Scientist: An arginine stands out on one helix of this target, an iron-sulfur cluster assembly accessory protein from Alphaproteobacteria. It faces both an aspartate and another arginine on our nanobody binder.

The target is: MTHDFSLSSGAKKRISEILSEQNKDTAEKSGVRILVDSGGCNGFQYKFSVDTTNTAEDIIIEEDGAIVIIDKISLDLLKGSELQYEDELMGAHFKIKNPNAASSCGCGNSFSLADEE

The starting nanobody is: QVQLVESGGGSVQAGGSLRLSCAASGSSLSRYDMAWFRQAPGKGREGVAVIASNTHYADAVKGRFTISQDNAKNTLYLQMNSLKPEDTAMYYCAAWDRLFVPDDDDEYLQPQYWGQGTQVTVSS

Predicted structure:
């Protein structure tokens, strides 16, 4: 299935590790939810969480043990994006490389849409 | 929110060993990536070791220090062997949510939560 949202190999590895630790005491299948919400200095921001529920409005991306949950509205704002994970002494974190973003504020956790106006 | 309290600091002669502990409360350590930082007098704060997807060490401590974590005890450790006077510093336990996206302004890891620190003094 093509979702126009991809996971880097580092992101897949880290997500599978996180979910494996979350599932050690339960049979419930969990995933990392990515939500694009209003807010932040540029009008949109990313919110990440672990979620065990989903609806018909969610798109599930499951690759190599990594499960990502994105609602249809959020996915539209994330089209063409890649979820990356950087793992260094001073930079172990997730990052979204979003081609639709015109700018981001200093946290890298918010963006504005590119306009042709 | 997690609260972090360090212990195990003290004075030791060069070549000695210390084991630092960081007891967490209010939340499980399993939710966080964990790190040790240090700050020597008159210097900036620097990363020492981190447990994230992989374990990383500052070059100055590789082979001498070992970071480890015991989730059942909700405690992070730093085993410090072959200590040198240059290791004299205030040592801080630090954490950030595994799903945290750091501020773009910072080229370096910027933890969300910090302990108060424990002093390590290494005499020659």

Numbering runs sequentially along each chain, not by an antibody scheme. How do they meet?

Colleague: That target arginine, R14, forms a salt bridge with D33 in the binder's CDR1. CDR2 meets target K13, E17, Y85 and D87, while CDR3 reaches from the helix across the strands to a loop around G108. All structures and binding effects here come from computation, not measurement. Each variant is compared with the template, the best design so far.

Scientist: Is the nanobody a worse binder after V50P, S53T and D103T?

Colleague: Yes, it is predicted to bind far worse, with no reliable placement. In the template, binder V50 rests against target L89, S53 hydrogen-bonds to target K13 and E17, and D103 grazes the loop. Proline might distort the CDR2 backbone, but the three effects can't be separated.

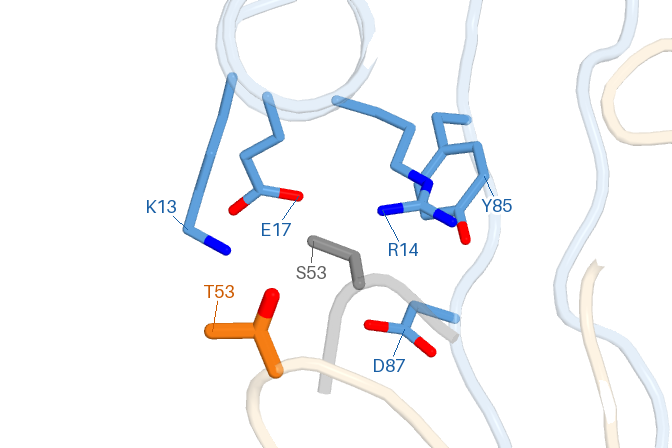
S53T laid onto the template's pose near target K13, R14 and E17, with the old side chain gray, the new one orange and target residues blue. Throughout, dashed lines are the polar contacts of just the one model drawn; the discussion ignores those that don't recur across predictions.

Scientist: How do A58E and L99H alter the interaction?

Colleague: It is greatly diminished in the prediction, and the pose is uncertain. Binder L99 lies against target F48, S49 and F94, and A58 brushes target L89. Both substitutions bring polar groups toward hydrophobic surface, a plausible cost.

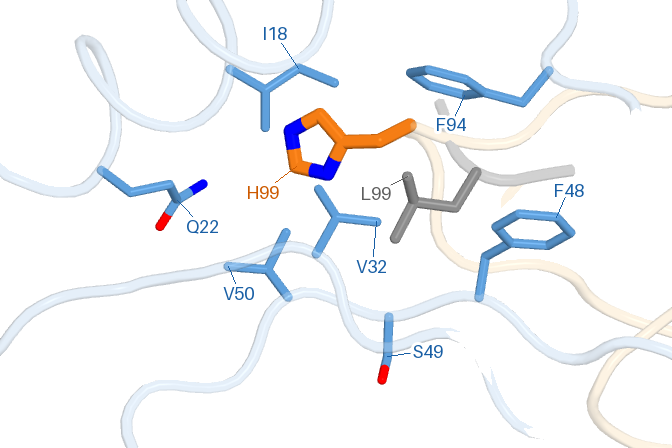
L99H with target F48, S49 and F94.

Scientist: Is complex formation favoured or disfavoured by R98K?

Colleague: Neither; predicted formation is about the same, so the template stays. Like arginine, lysine lies against target I18 and forms a salt bridge with target E21, still near the like charge of R14. Either long, positive side chain seems to serve.

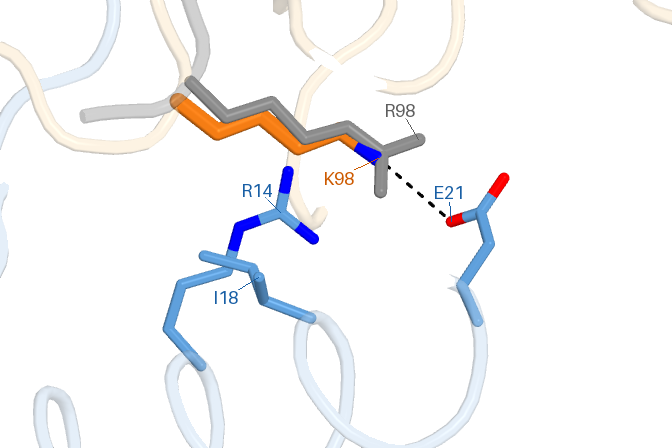
R98K with target R14, I18 and E21.

Scientist: Are P102V and D104E favourable or unfavourable for binding?

Colleague: Favourable, as modelled, and this becomes the template. Binder P102 leans on target H93, whereas valine also reaches K95 and G108 and makes backbone hydrogen bonds with target F94 and I96. Binder E104 leaves the loop that aspartate skims, meeting target K95 and K97 and bonding to the I96 backbone. Valine has the backbone NH that proline lacks, which may help CDR3 pair with this strand, though neither substitution is isolated.

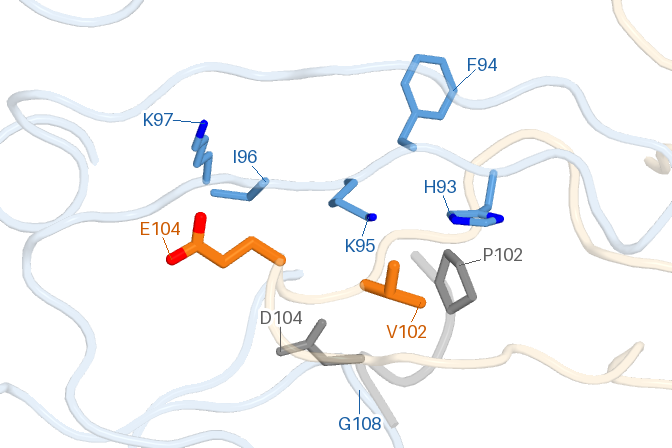
P102V and D104E with target H93 through K97, the old binder laid onto the new pose.

Scientist: Your verdict on S53A, R98Y and D106G: tighter, looser or the same?

Colleague: Much looser, by prediction, with no trustworthy pose. Alanine lacks binder S53's hydroxyl, tyrosine cannot replace R98's salt bridge to target E21, and glycine removes a side chain beside target G108. Any could contribute.

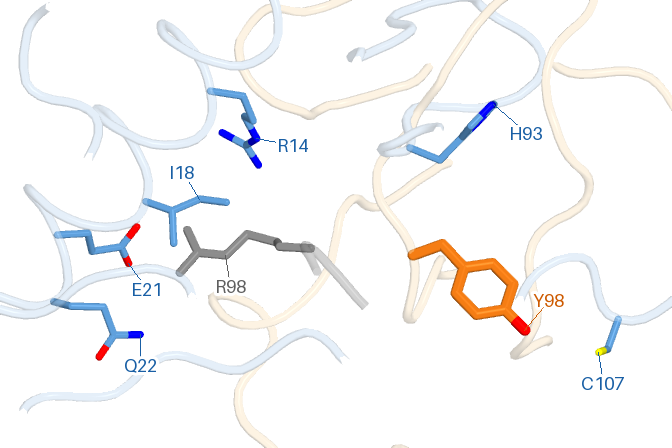
R98Y laid onto the template's pose near target R14, I18 and E21.

Scientist: Does it bind worse with S53Y and V102Y?

Colleague: Yes, it is expected to bind worse. Binder Y53 lies against target K13, R14, E17 and Y85 without serine's hydrogen bonds. Binder Y102 keeps the backbone pairing but loses target K95 and G108, and binder L99 loses target V32. The rings may be too bulky at one site or both.

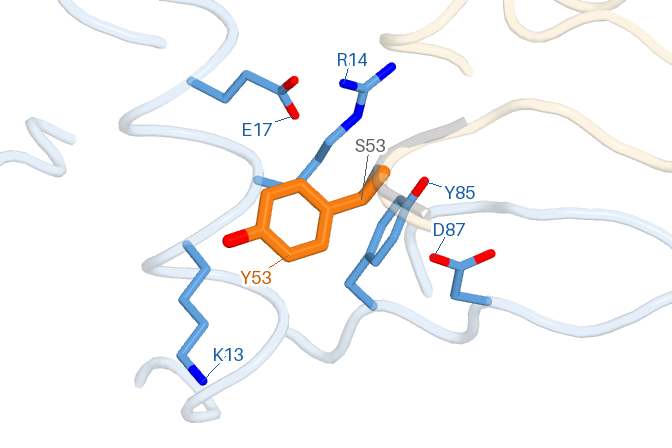
S53Y with target K13, R14, E17 and Y85.

Scientist: What do S53A and R98K do to the interaction?

Colleague: They leave it essentially unaltered in the model, and neither is kept. Binder A53 gives up serine's hydrogen bonds but still touches target R14 and Y85, while K98 preserves the bridge to target E21. Those hydrogen bonds look dispensable, which shifts suspicion for the earlier S53A variant toward R98Y or D106G.

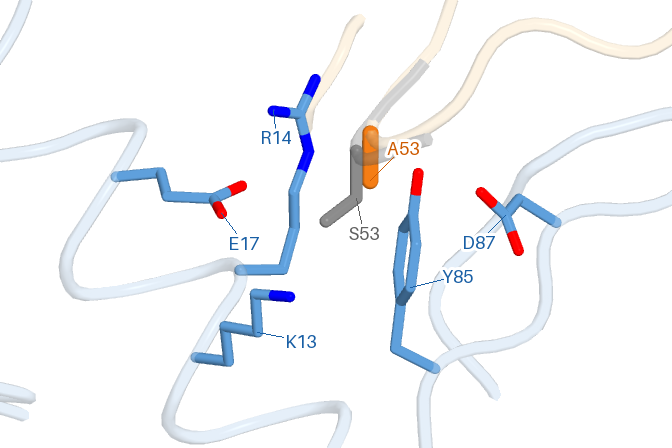
S53A with target K13, R14, E17 and Y85.

Scientist: Do N54E, L99A and L109Y favour complex formation?

Colleague: They are predicted to disfavour it strongly, leaving the placement unresolved. Binder N54 hydrogen-bonds to target D87, which could repel glutamate. Alanine probably underfills the space L99 occupies among target I18, V32 and F48, and L109Y changes a contact with target H93. The blame can't be apportioned.

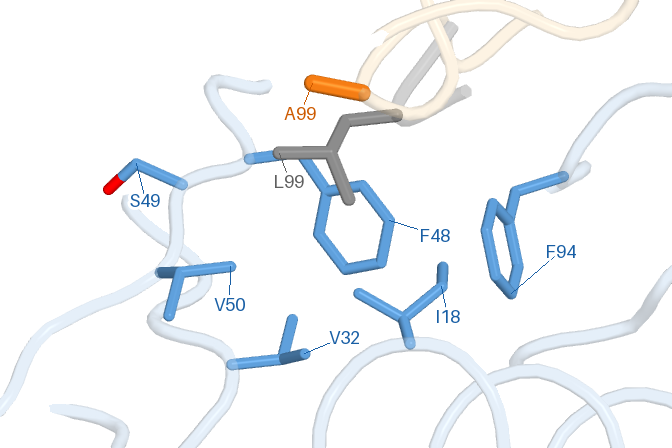
L99A with target I18, V32 and F48.

Scientist: Is S53L favourable or unfavourable?

Colleague: Neither; it looks neutral in the prediction, so serine stays. Leucine trades the side-chain hydrogen bonds for contact with target K13, R14 and Y85, and its backbone bonds to target Y85 and D87. Size alone seems no obstacle here.

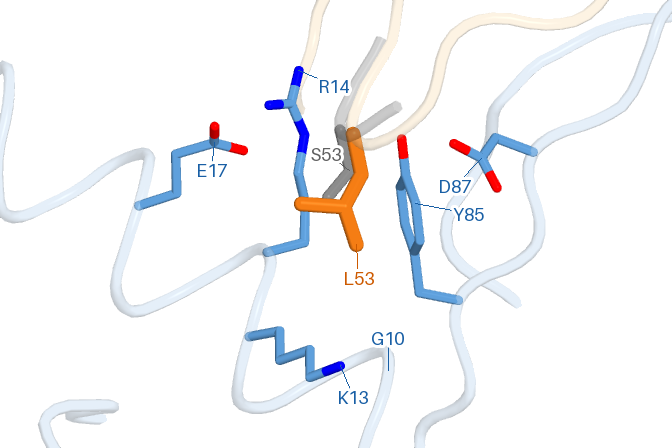
S53L with target K13, R14, Y85 and D87.

Scientist: Tighter, looser or the same with D33G?

Colleague: Far looser, as computed, and no dependable pose emerges. Glycine removes the side chain that pairs with target R14 and may also make CDR1 floppier. As a lone substitution, it shows that this position matters.

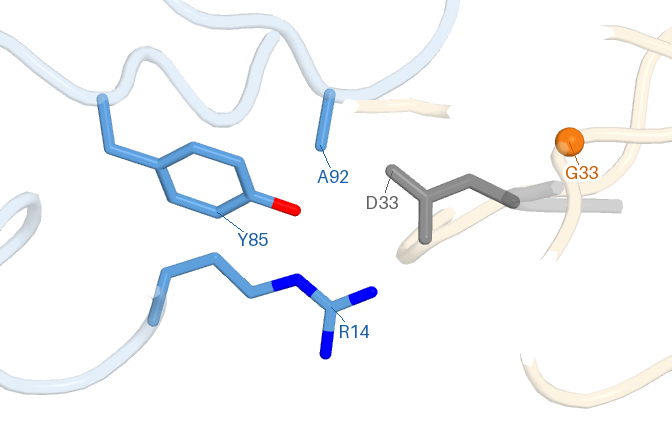
D33G with target R14, Y85 and A92.

Scientist: Is it a worse binder after D33N?

Colleague: No, it is predicted to bind better, and this becomes the template. Asparagine replaces the salt bridge with hydrogen bonds to target R14 and the backbone of target A92. Binder L109 also gains target M90, though CDR2 loses some backbone bonds. I infer that the site wants a polar side chain but needs no charge, and an amide can donate hydrogen bonds as well as accept them.

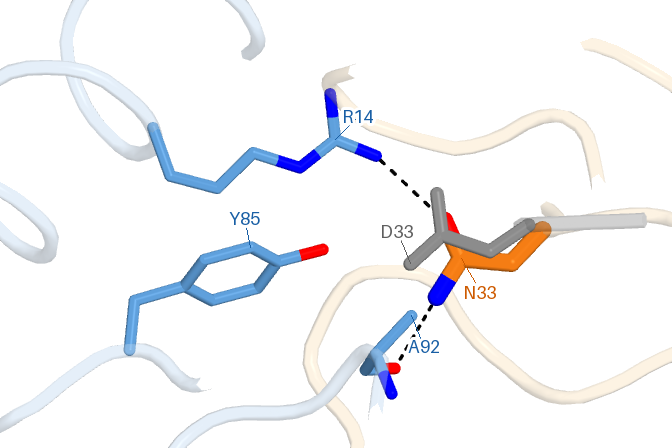
D33N with target R14, Y85 and A92.

Scientist: How does the interaction change with A52L, N54Y and D103L?

Colleague: The modelled interaction is sharply diminished, without a credible pose. Binder A52 just reaches target R14, Y85 and A92, N54 bonds to target D87, and D103 sits against target S104. Larger side chains might crowd CDR2, but no substitution can be singled out.

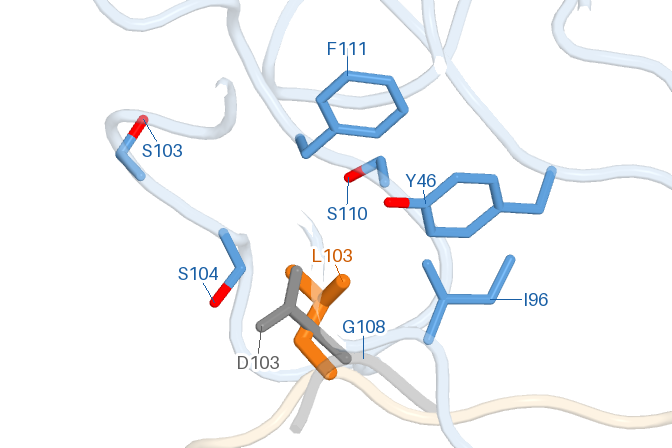
D103L with target Y46, S104 and G108.

Scientist: Is formation favoured or disfavoured by L109D?

Colleague: Neither; the prediction hardly moves, and leucine stays. Aspartate loses the contact with target M90 and finds no lasting partner, while binder D106 gains a hydrogen bond to the target's G108 backbone. The M90 contact appears expendable.

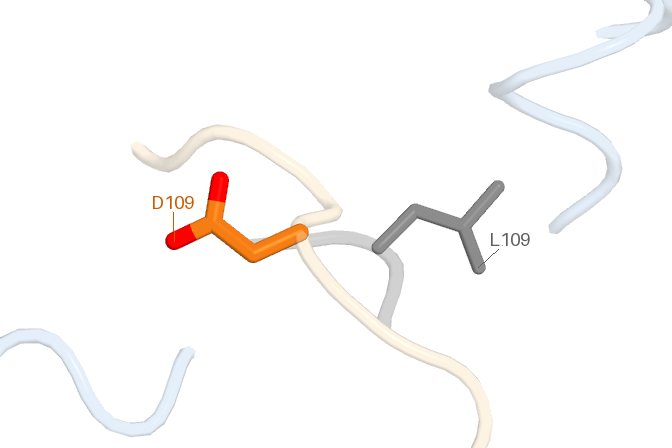
L109D, the old binder laid onto the new pose, with no target residue close enough to draw.

Scientist: Are S53V, Y57D and V101I favourable for binding?

Colleague: They are very unfavourable in the prediction, and the pose is in doubt. Valine cannot make binder S53's hydrogen bond to target E17, and Y57 has only a glancing contact with target L89. Binder V101 nestles against target F48, F94 and I96, where isoleucine might be too large. These contacts don't settle the cause.

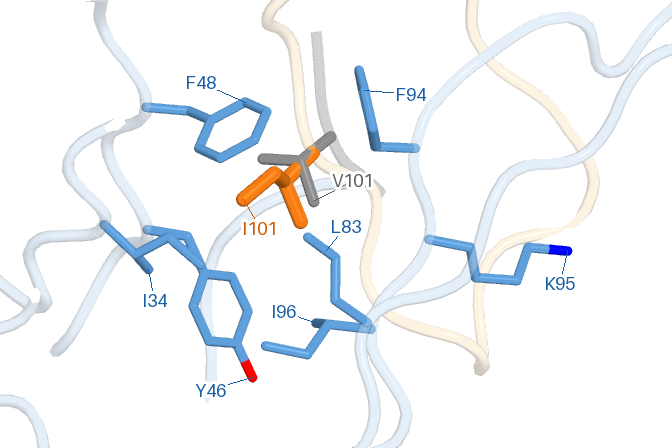
V101I with target F48, F94 and I96.

Scientist: What is the verdict on F100K, D106Y and Y108E?

Colleague: Tighter, by prediction, and all three enter the template. Binder K100 keeps phenylalanine's backbone bond to target F94. Binder Y106 lies against target C107 and G108, where aspartate hardly reaches, and binder position 108 has no persistent contact before or after. The tyrosine's broader surface may help, but the gain belongs to the set.

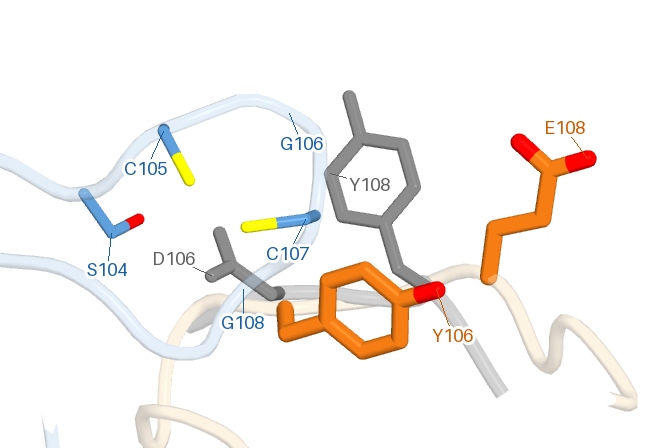
D106Y and Y108E with target G106, C107 and G108.

Scientist: Does it bind worse after N54H, H56Y and D103L?

Colleague: Yes, far worse in the model. Binder H54 still bonds to target D87, Y56 keeps histidine's contacts with target D87, E88 and L89, and L103 adds contact with target Y46 and S110. Binder S53 switches from target K13 and E17 to D87, and Y106 loses target C107. Those changes hardly explain so large a drop.

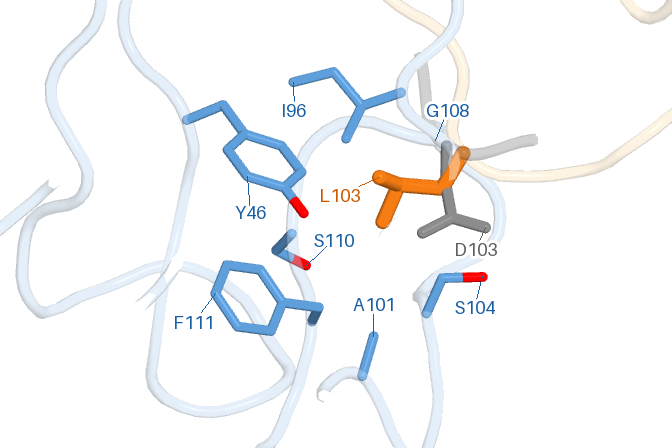
D103L with target Y46, S104, G108 and S110.

Scientist: How do S53N, V102T and E104D alter the interaction?

Colleague: The computed interaction is diminished. Binder N53 bonds to target Y85 instead of K13 and E17. Binder T102 keeps the strand pairing and hydrogen-bonds to target H93, but loses K95. The shorter D104 loses the backbone bond to target I96 and the contact with K97, which may weaken the pairing, though its share is unknown.

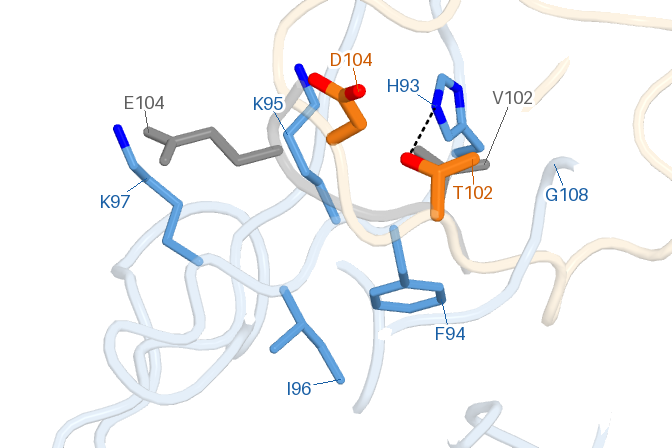
V102T and E104D with target H93, K95, I96 and K97.

Scientist: Which design comes out best overall?

Colleague: The one carrying D33N, F100K, P102V, D104E, D106Y and Y108E. It is predicted to bind far better than the start, with moderate confidence in its interface.

Its sequence is: QVQLVESGGGSVQAGGSLRLSCAASGSSLSRYNMAWFRQAPGKGREGVAVIASNTHYADAVKGRFTISQDNAKNTLYLQMNSLKPEDTAMYYCAAWDRLKVVDEDYEELQPQYWGQGTQVTVSS

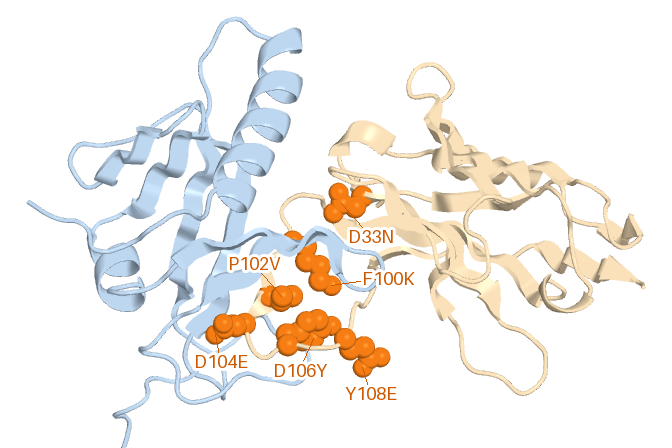
The final complex, with the target pale blue, the binder pale orange and side chains that differ from the start as orange spheres.

Scientist: So what does this target want from a binder?

Colleague: The predictions favour asparagine at binder position 33, bridging target R14 and A92, and a long positive side chain at 98 for target E21. They favour CDR3 pairing its backbone with target F94 and I96, with valine at 102 and glutamate at 104, and perhaps tyrosine at 106 against the loop. Binder L99 and V101 cover the hydrophobic patch around target F48, while N54 and H56 hold target D87. Binder positions 53 and 109 tolerate some change.

The clearest thing to avoid is glycine at 33. Shrinking L99 or making it polar, losing the charge at 98, and replacing N54 or D103 also look risky, although that evidence comes only from combined substitutions.